Target: coiled-coil-helix-coiled-coil-helix domain-containing protein 7 from Calanoida (possibly one domain of it), sequence MGKKEDACQVTAVKDPCWRERQFSMKCLDDNGYDKSMCAAHFENFKQCKAFWMNVKFARRKQGLYPLVPESEEERAQFRKKFRDTGEVPTTA
Starting design: an antibody Fv, VH and VL, sequence VH: QVQLVESGGGVVQPGGSLRLSCAASGFLSESDDIHWVRQVPGKGLEWVAIIFSFFGTQYYADSVQGRFTISRDNSKKTLFLRMNSLRAEDTAVYYCAKDKGFGGFFDYWGQGTLVTVSS VL: DIQMTQSPSTLSASVGDRVTITCRASQGVEDDLAWYQQKPGKAPKLLIYKELRLESGVPSRFSGSGSGTEFTLTITSLQPEDFATYYCQQAFDGFTFGQGTKVEIK

Predicted starting complex, target first:
């Protein structure tokens, strides 16, 4: 029980883009693996990965660890800060 | 298919400057970022710099921070590396390399351009 | 900085052999690991990314395994074109490469 729940939480902690990956996978499943139908989801996943790589570099430069915040709440605050300011955040 | 061609390498004295170019052709998306990676004789591969085109931010290896500047001319799909205060340890083959979009895995590389820093 | 140490530094093998190359990270890198092949005078070629994902066009005889701090690249039946130098690379905290493993003809 805790192991299954912990595995779900561990996956979310390790991959800040796990939802975007799942949306891409669902689109493929829903469309018979026709990749042309899912291009927007693939770009969304790639942009998510690029955002967090940028955050990792910015935080590494300031000595802030872990490089990707572990909580989903803090990650959401980072995304909101970027949406609101257009600048790569280093703190929530 | 992406093609990358580096140019601008040569022989330069310590303390000198050099500007490398990387011309990109073929399909690139807005989220495809290009890095500079160098291969130092006897020491292997070392990542040098990235510019995140969409985000407008640049990052450097500690070994080159403050001496190298990465930039991009979006209208010509050209990436640049301006190298100042060159040192003997900067001697390497310099590659530009395309990020696969999964966080720092390089799926396309140019053929490289040699920079030699010697007296 | 996360240091990547490969072993062996040089490996002699024959066509048809099973070859295993090991890469150790000084800290955990999760699955943010890649393997590259490089032949003399050429740029590196991506073989494996995210520890175990095979790059398009790479033969299925190449595979990756491991986790955290210890990773392996396996070639299940060495071919003449596989004699090359192999590099691992982490992308978890900065980017660092192993020093390389040269696979030579026995």

All the structures, and every statement about binding, come from a structure prediction model; nothing here was measured in a laboratory. Residues are numbered sequentially along each chain.

### Mutant 1: VH S31Q + VL D93F

The first mutant joined two substitutions. VH S31, in CDR-H1, hydrogen-bonded to target E43 and lay against K46. VL D93, in CDR-L3, made a salt bridge with target R60, a hydrogen bond to Y65, and contacts with Y65 and L67. S31Q lengthened a polar side chain; D93F swapped an acid for an aromatic ring.

Predicted affinity fell sharply, so the starting design remained the best. The model could not place the mutant reliably on the target, leaving no new contacts to read. Losing the negative charge opposite R60 is a likely contributor, though S31Q may share the blame.

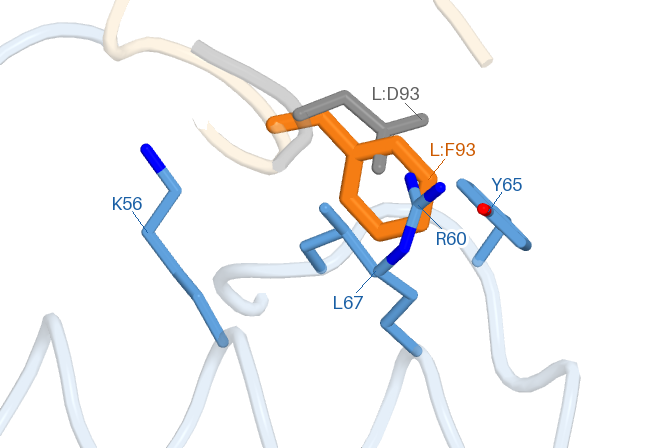
Close-up of VL D93F, laid onto the earlier design's pose, with the old side chain in gray, the new one in orange and target residues K56, R60, Y65 and L67 in blue. Only one of the repeated predictions is pictured each time, with dashes for its possible hydrogen bonds; the text counts only contacts that most of the models share.

### Mutant 2: VL F92A

VL F92 sits in CDR-L3, where its backbone hydrogen-bonded to target K56. The substitution to alanine cut the large aromatic side chain down to a methyl group.

The change was predicted to be harmless: affinity came out about the same, and the starting design was kept. A92 made only slight contact with K56 and L67, while VL E30 gained a salt bridge with target K14. The ring of F92 probably contributed little, since its listed contact came from the backbone.

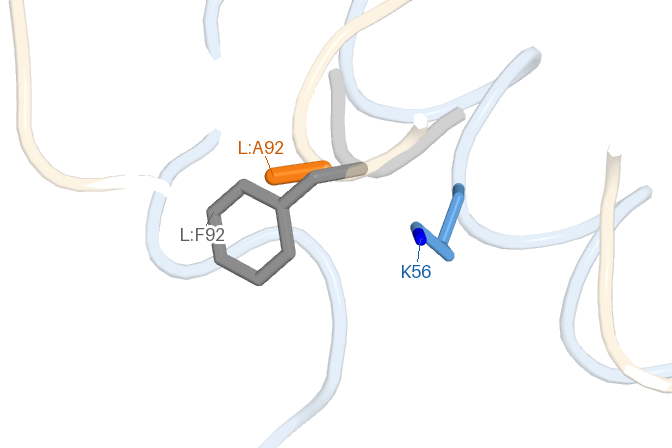
Close-up of VL F92A beside target residue K56.

### Mutant 3: VH G101D + VL G94W

Both substitutions replaced a glycine. VH G101, in CDR-H3, lightly touched target K46 and K49; VL G94, in CDR-L3, lightly touched R60. One gained an acid, the other a large aromatic ring.

The mutant was predicted to bind far more weakly, and the best design so far did not change. Neither new side chain had a dependable position. An acid near two lysines looks reasonable on charge alone, so the contacts do not explain this result, nor do they show which substitution caused it.

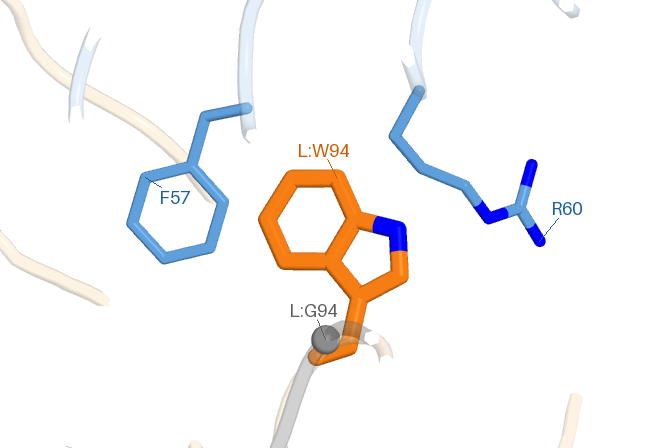
Close-up of VL G94W with target residues F57 and R60.

### Mutant 4: VH D32N + VL G94D

VH D32, in CDR-H1, formed a salt bridge with target K46. D32N kept the size of the side chain but removed its charge. At VL G94, beside R60, the second substitution introduced an acid.

The predicted effect was strongly negative, and the starting design still led. The model gave no trustworthy placement for either residue. Asparagine cannot form the salt bridge that D32 made with K46, which probably hurt, but the pair was never separated.

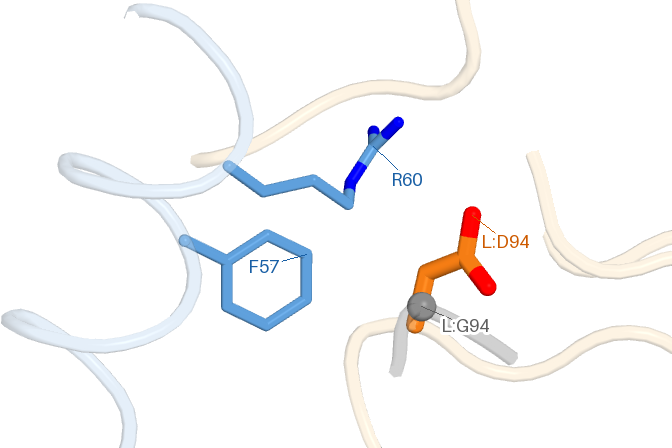
Close-up of VL G94D with target residues F57 and R60.

### Mutant 5: VH F52P + VH F55W

Two CDR-H2 phenylalanines changed together. F52 packed against target M53, N54 and F57. F55 reached A50, F51, N54, F82 and V88. Proline is smaller and rigid; tryptophan is aromatic but bulkier.

Together they were predicted to be very harmful, and the best design so far stood. The complex was not modelled with confidence. Proline lacks the aromatic surface that F52 offered to a greasy patch, a plausible cause, although the larger ring at position 55 could also have mattered.

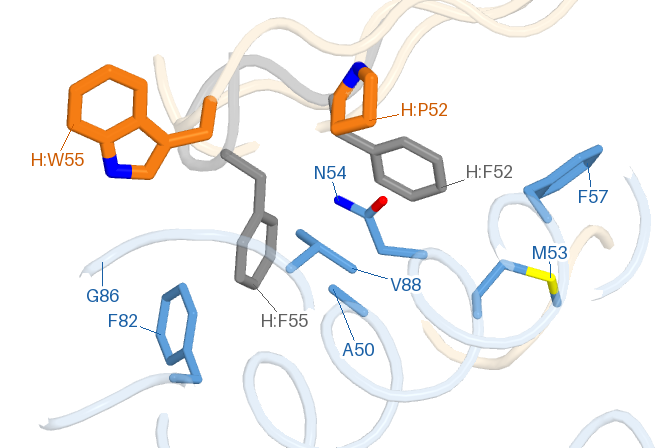
Close-up of VH F52P and F55W, laid onto the earlier design's pose, with target residues A50, M53, N54, F57, F82, G86 and V88.

### Mutant 6: VH I50Y + VL G94Q

VH I50, in CDR-H2, made light contact with target F57, and VL G94 did the same with R60. The substitutions put a larger aromatic residue at the first position and a longer polar one at the second.

Predicted affinity was much lower, and the starting design was retained. No reliable contacts emerged for Y50 or Q94. Tyrosine's extra bulk may have been hard to fit at position 50, but that is only a guess while Q94 is also present.

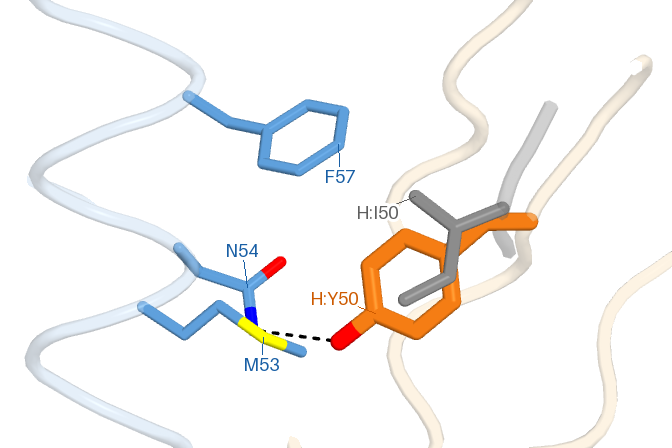
Close-up of VH I50Y with target residues M53, N54 and F57.

### Mutant 7: VH F52M + VL D93N

Here F52, packed on target M53, N54 and F57, became methionine, which is still hydrophobic but not aromatic. D93, with its salt bridge to R60 and its contacts at Y65 and L67, became its uncharged counterpart, asparagine.

This mutant was predicted to bind far more weakly, so nothing was carried forward. Its pose was too uncertain to interpret. The lost ring and the lost charge are both reasonable suspects, and the result cannot divide the damage between them.

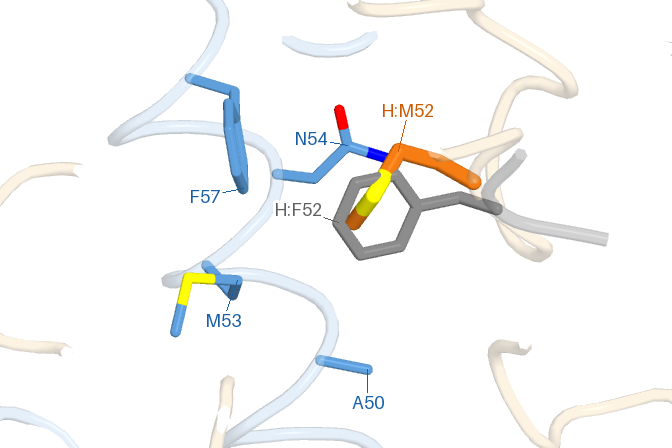
Close-up of VH F52M, laid onto the earlier design's pose, with target residues A50, M53, N54 and F57.

### Mutant 8: VH G103T

VH G103, in CDR-H3, only grazed target M53. Threonine added a small, branched, polar side chain.

Predicted affinity rose, and this mutant became the best design so far. T103 itself made no steady contact with the target. The changes were in its neighbours: the backbone of G101 hydrogen-bonded to K49 and F102 packed on M53, while VH S31 lost its hydrogen bond to E43. The benefit may therefore be indirect, through the rest of the loop.

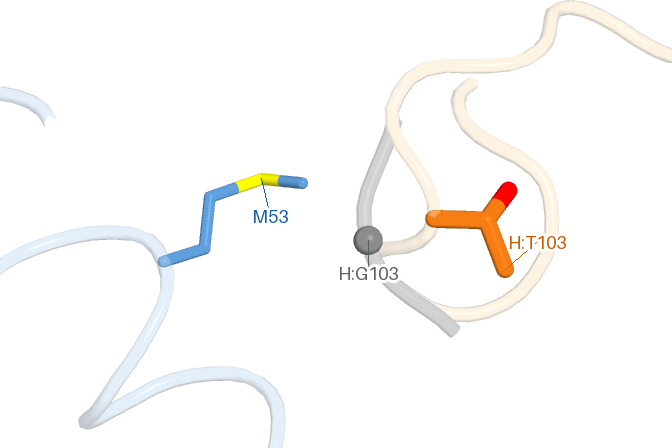
Close-up of VH G103T with target residue M53.

### Mutant 9: VH Y59E + VL D93L

VH Y59, in CDR-H2, hydrogen-bonded to target N54 and packed on F57 and A58. Glutamate replaced its ring with a charged chain. VL D93, still bridging to R60 and contacting Y65 and L67, became the hydrophobic leucine.

The predicted effect was strongly negative, and the G103T design stayed in front. Neither residue was placed with confidence. Leucine cannot pair with R60's charge, and glutamate offers F57 no aromatic surface; either loss could account for the drop.

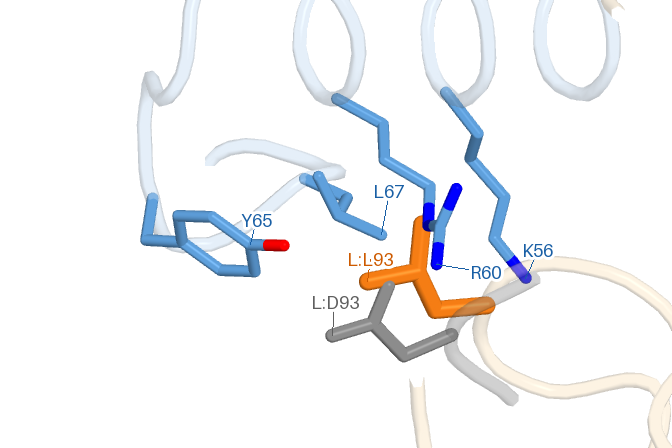
Close-up of VL D93L, laid onto the earlier design's pose, with target residues K56, R60, Y65 and L67.

### Mutant 10: VH F52V + VH G104V

F52 again gave up its contacts with target M53, N54 and F57, this time to the smaller valine. G104, in CDR-H3 and lightly touching M53, became valine too.

The pair was predicted to be very harmful, leaving the best design so far as it was. No dependable interface was modelled. Valine is hydrophobic but much smaller than phenylalanine and has no ring, which probably left F52's patch poorly covered; the part played by G104V is unknown.

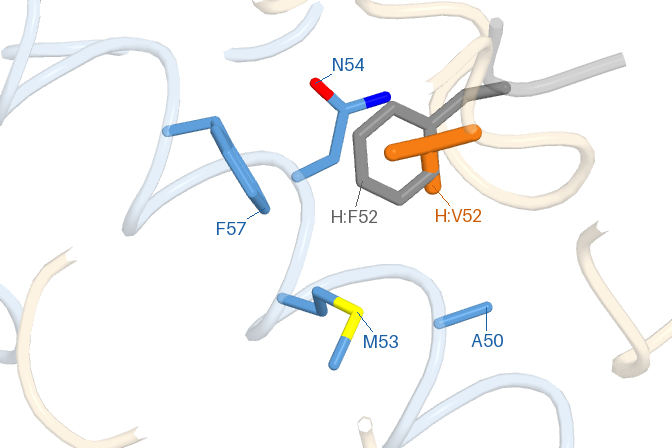
Close-up of VH F52V, laid onto the earlier design's pose, with target residues A50, M53, N54 and F57.

### Mutant 11: VH F102Y + VL F92E

VH F102, in CDR-H3, packed on target K49, A50 and M53. Tyrosine kept the ring and added a hydroxyl. VL F92, whose backbone hydrogen-bonded to K56, became an acid.

Predicted affinity rose by a large margin, and both substitutions were carried forward. Y102 kept its contacts and added K46; E92 kept the backbone hydrogen bond. Elsewhere, VH S29 and S31 hydrogen-bonded to K46 and E43, and VH Y59 packed on N54, while VL E30 lost its packing on K14. Acidic E92 probably suits this lysine-rich surface, but the two substitutions were not tested apart.

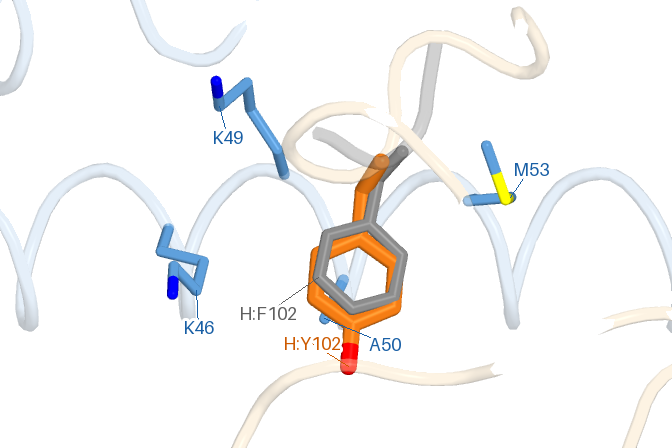
Close-up of VH F102Y with target residues K46, K49, A50 and M53.

### Mutant 12: VL G94W + VL F95L

Both substitutions fell in CDR-L3. G94 lightly touched target R60, and F95 packed on M53 and F57. Tryptophan brought a large ring to position 94; leucine shortened position 95 while keeping it hydrophobic.

The mutant was predicted to bind more tightly and became the new best design so far. W94 packed on F57 and R60, while L95 kept F57 but lost M53. VH I50 also packed on F57, and the backbone of VL A91 hydrogen-bonded to K56. VH S29 lost its hydrogen bond to K46, and VL D93 its packing on Y65. The added aromatic surface at W94 probably outweighed the smaller residue beside it.

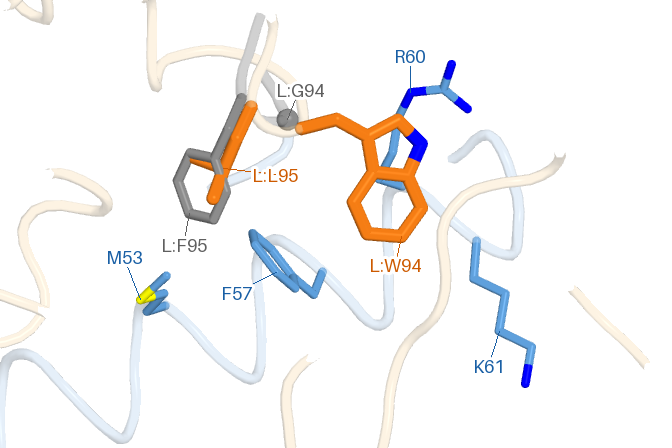
Close-up of VL G94W and F95L with target residues M53, F57, R60 and K61.

### Mutant 13: VH Y59I

Y59 was changed alone this time. It hydrogen-bonded to target N54 and packed on N54, F57 and A58. Isoleucine is hydrophobic, but has neither a ring nor a hydroxyl.

Predicted affinity dropped steeply, and the best design so far was unchanged. The model did not settle on a reliable pose. With no second substitution to share the blame, the result suggests that greasiness alone is not enough here and that tyrosine's mix of ring and polar group matters.

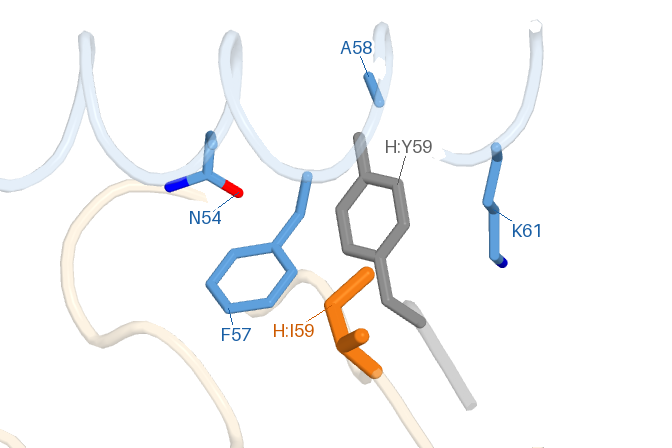
Close-up of VH Y59I with target residues N54, F57, A58 and K61.

### Mutant 14: VH F52N

F52 was likewise changed alone, from an aromatic residue packed on target M53, N54 and F57 to a small polar one.

The substitution was predicted to be very harmful, and F52 was kept. N52 had no confident placement. Asparagine is a poor match for the hydrophobic side chains of M53 and F57, which likely explains the loss.

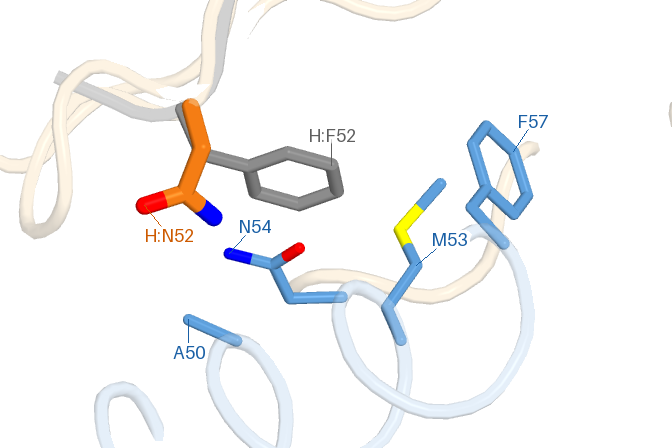
Close-up of VH F52N, laid onto the earlier design's pose, with target residues A50, M53, N54 and F57.

### Mutant 15: VH F55Y + VH D99R

F55 packed on target A50, F51, N54, F82 and V88; tyrosine added a hydroxyl to its ring. VH D99, in CDR-H3, lightly touched M53, and arginine reversed its charge.

The mutant was predicted to bind far more weakly and was not carried forward. Y55 kept most of its packing, lost N54, and hydrogen-bonded to the backbone of Q47. R99 packed on M53. However, the backbone hydrogen bond from G101 to K49 disappeared, and Y102 lost K49 and A50 while gaining F45. A new positive charge near the target's lysines may have disturbed CDR-H3, though F55Y cannot be cleared.

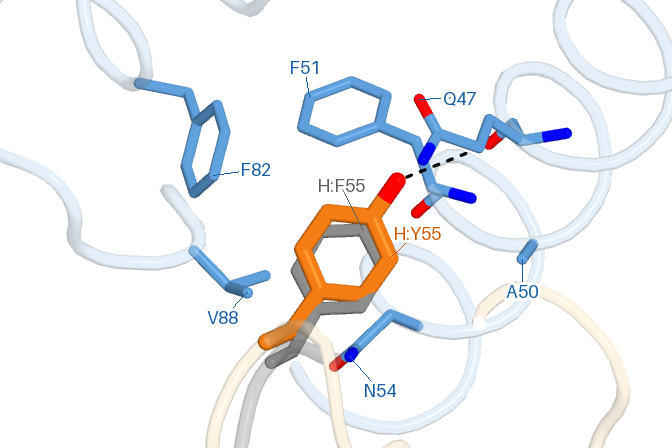
Close-up of VH F55Y with target residues Q47, A50, F51, N54, F82 and V88.

### The final design

The overall best was the VL G94W + F95L mutant, which also carried VH F102Y, VH G103T and VL F92E. Its predicted affinity was far higher than that of the starting design.

Final design: VH: QVQLVESGGGVVQPGGSLRLSCAASGFLSESDDIHWVRQVPGKGLEWVAIIFSFFGTQYYADSVQGRFTISRDNSKKTLFLRMNSLRAEDTAVYYCAKDKGYTGFFDYWGQGTLVTVSS VL: DIQMTQSPSTLSASVGDRVTITCRASQGVEDDLAWYQQKPGKAPKLLIYKELRLESGVPSRFSGSGSGTEFTLTITSLQPEDFATYYCQQAEDWLTFGQGTKVEIK

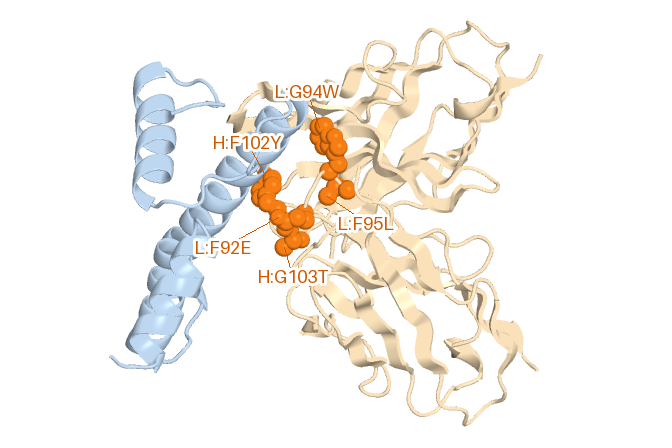
The whole final complex, with the target in pale blue, the binder in pale orange and the side chains that differ from the start as orange spheres.

### What this target wants from a binder

The predictions favor an aromatic core on a helical surface where hydrophobic residues sit among lysines and arginines. VH F52 is the clearest case: proline, methionine, valine and asparagine all came with large predicted losses, and asparagine did so alone. Keep phenylalanine there, against M53 and F57. Keep tyrosine at VH 59, where isoleucine alone was predicted to be very harmful. VH F55 is best left as it is, although both of its substitutions were tested with partners.

Acids suit the basic residues. VH D32 faces K46 and VL D93 faces R60; every replacement that removed either charge accompanied a steep predicted loss, though always in a pair. VL 92 tolerated alanine, and glutamate there was part of a large predicted gain.

VH 102 favors an aromatic residue, with tyrosine in the final design. VL 94 accepted tryptophan next to L95, yet the same tryptophan failed alongside VH G101D, so its value may depend on its partners. VH G103T helped alone.

Avoid trading the core rings for small, polar or merely greasy side chains, and be wary of adding positive charge. VL R53 already lies near target R21, a pairing of like charges that remains a possible weak spot.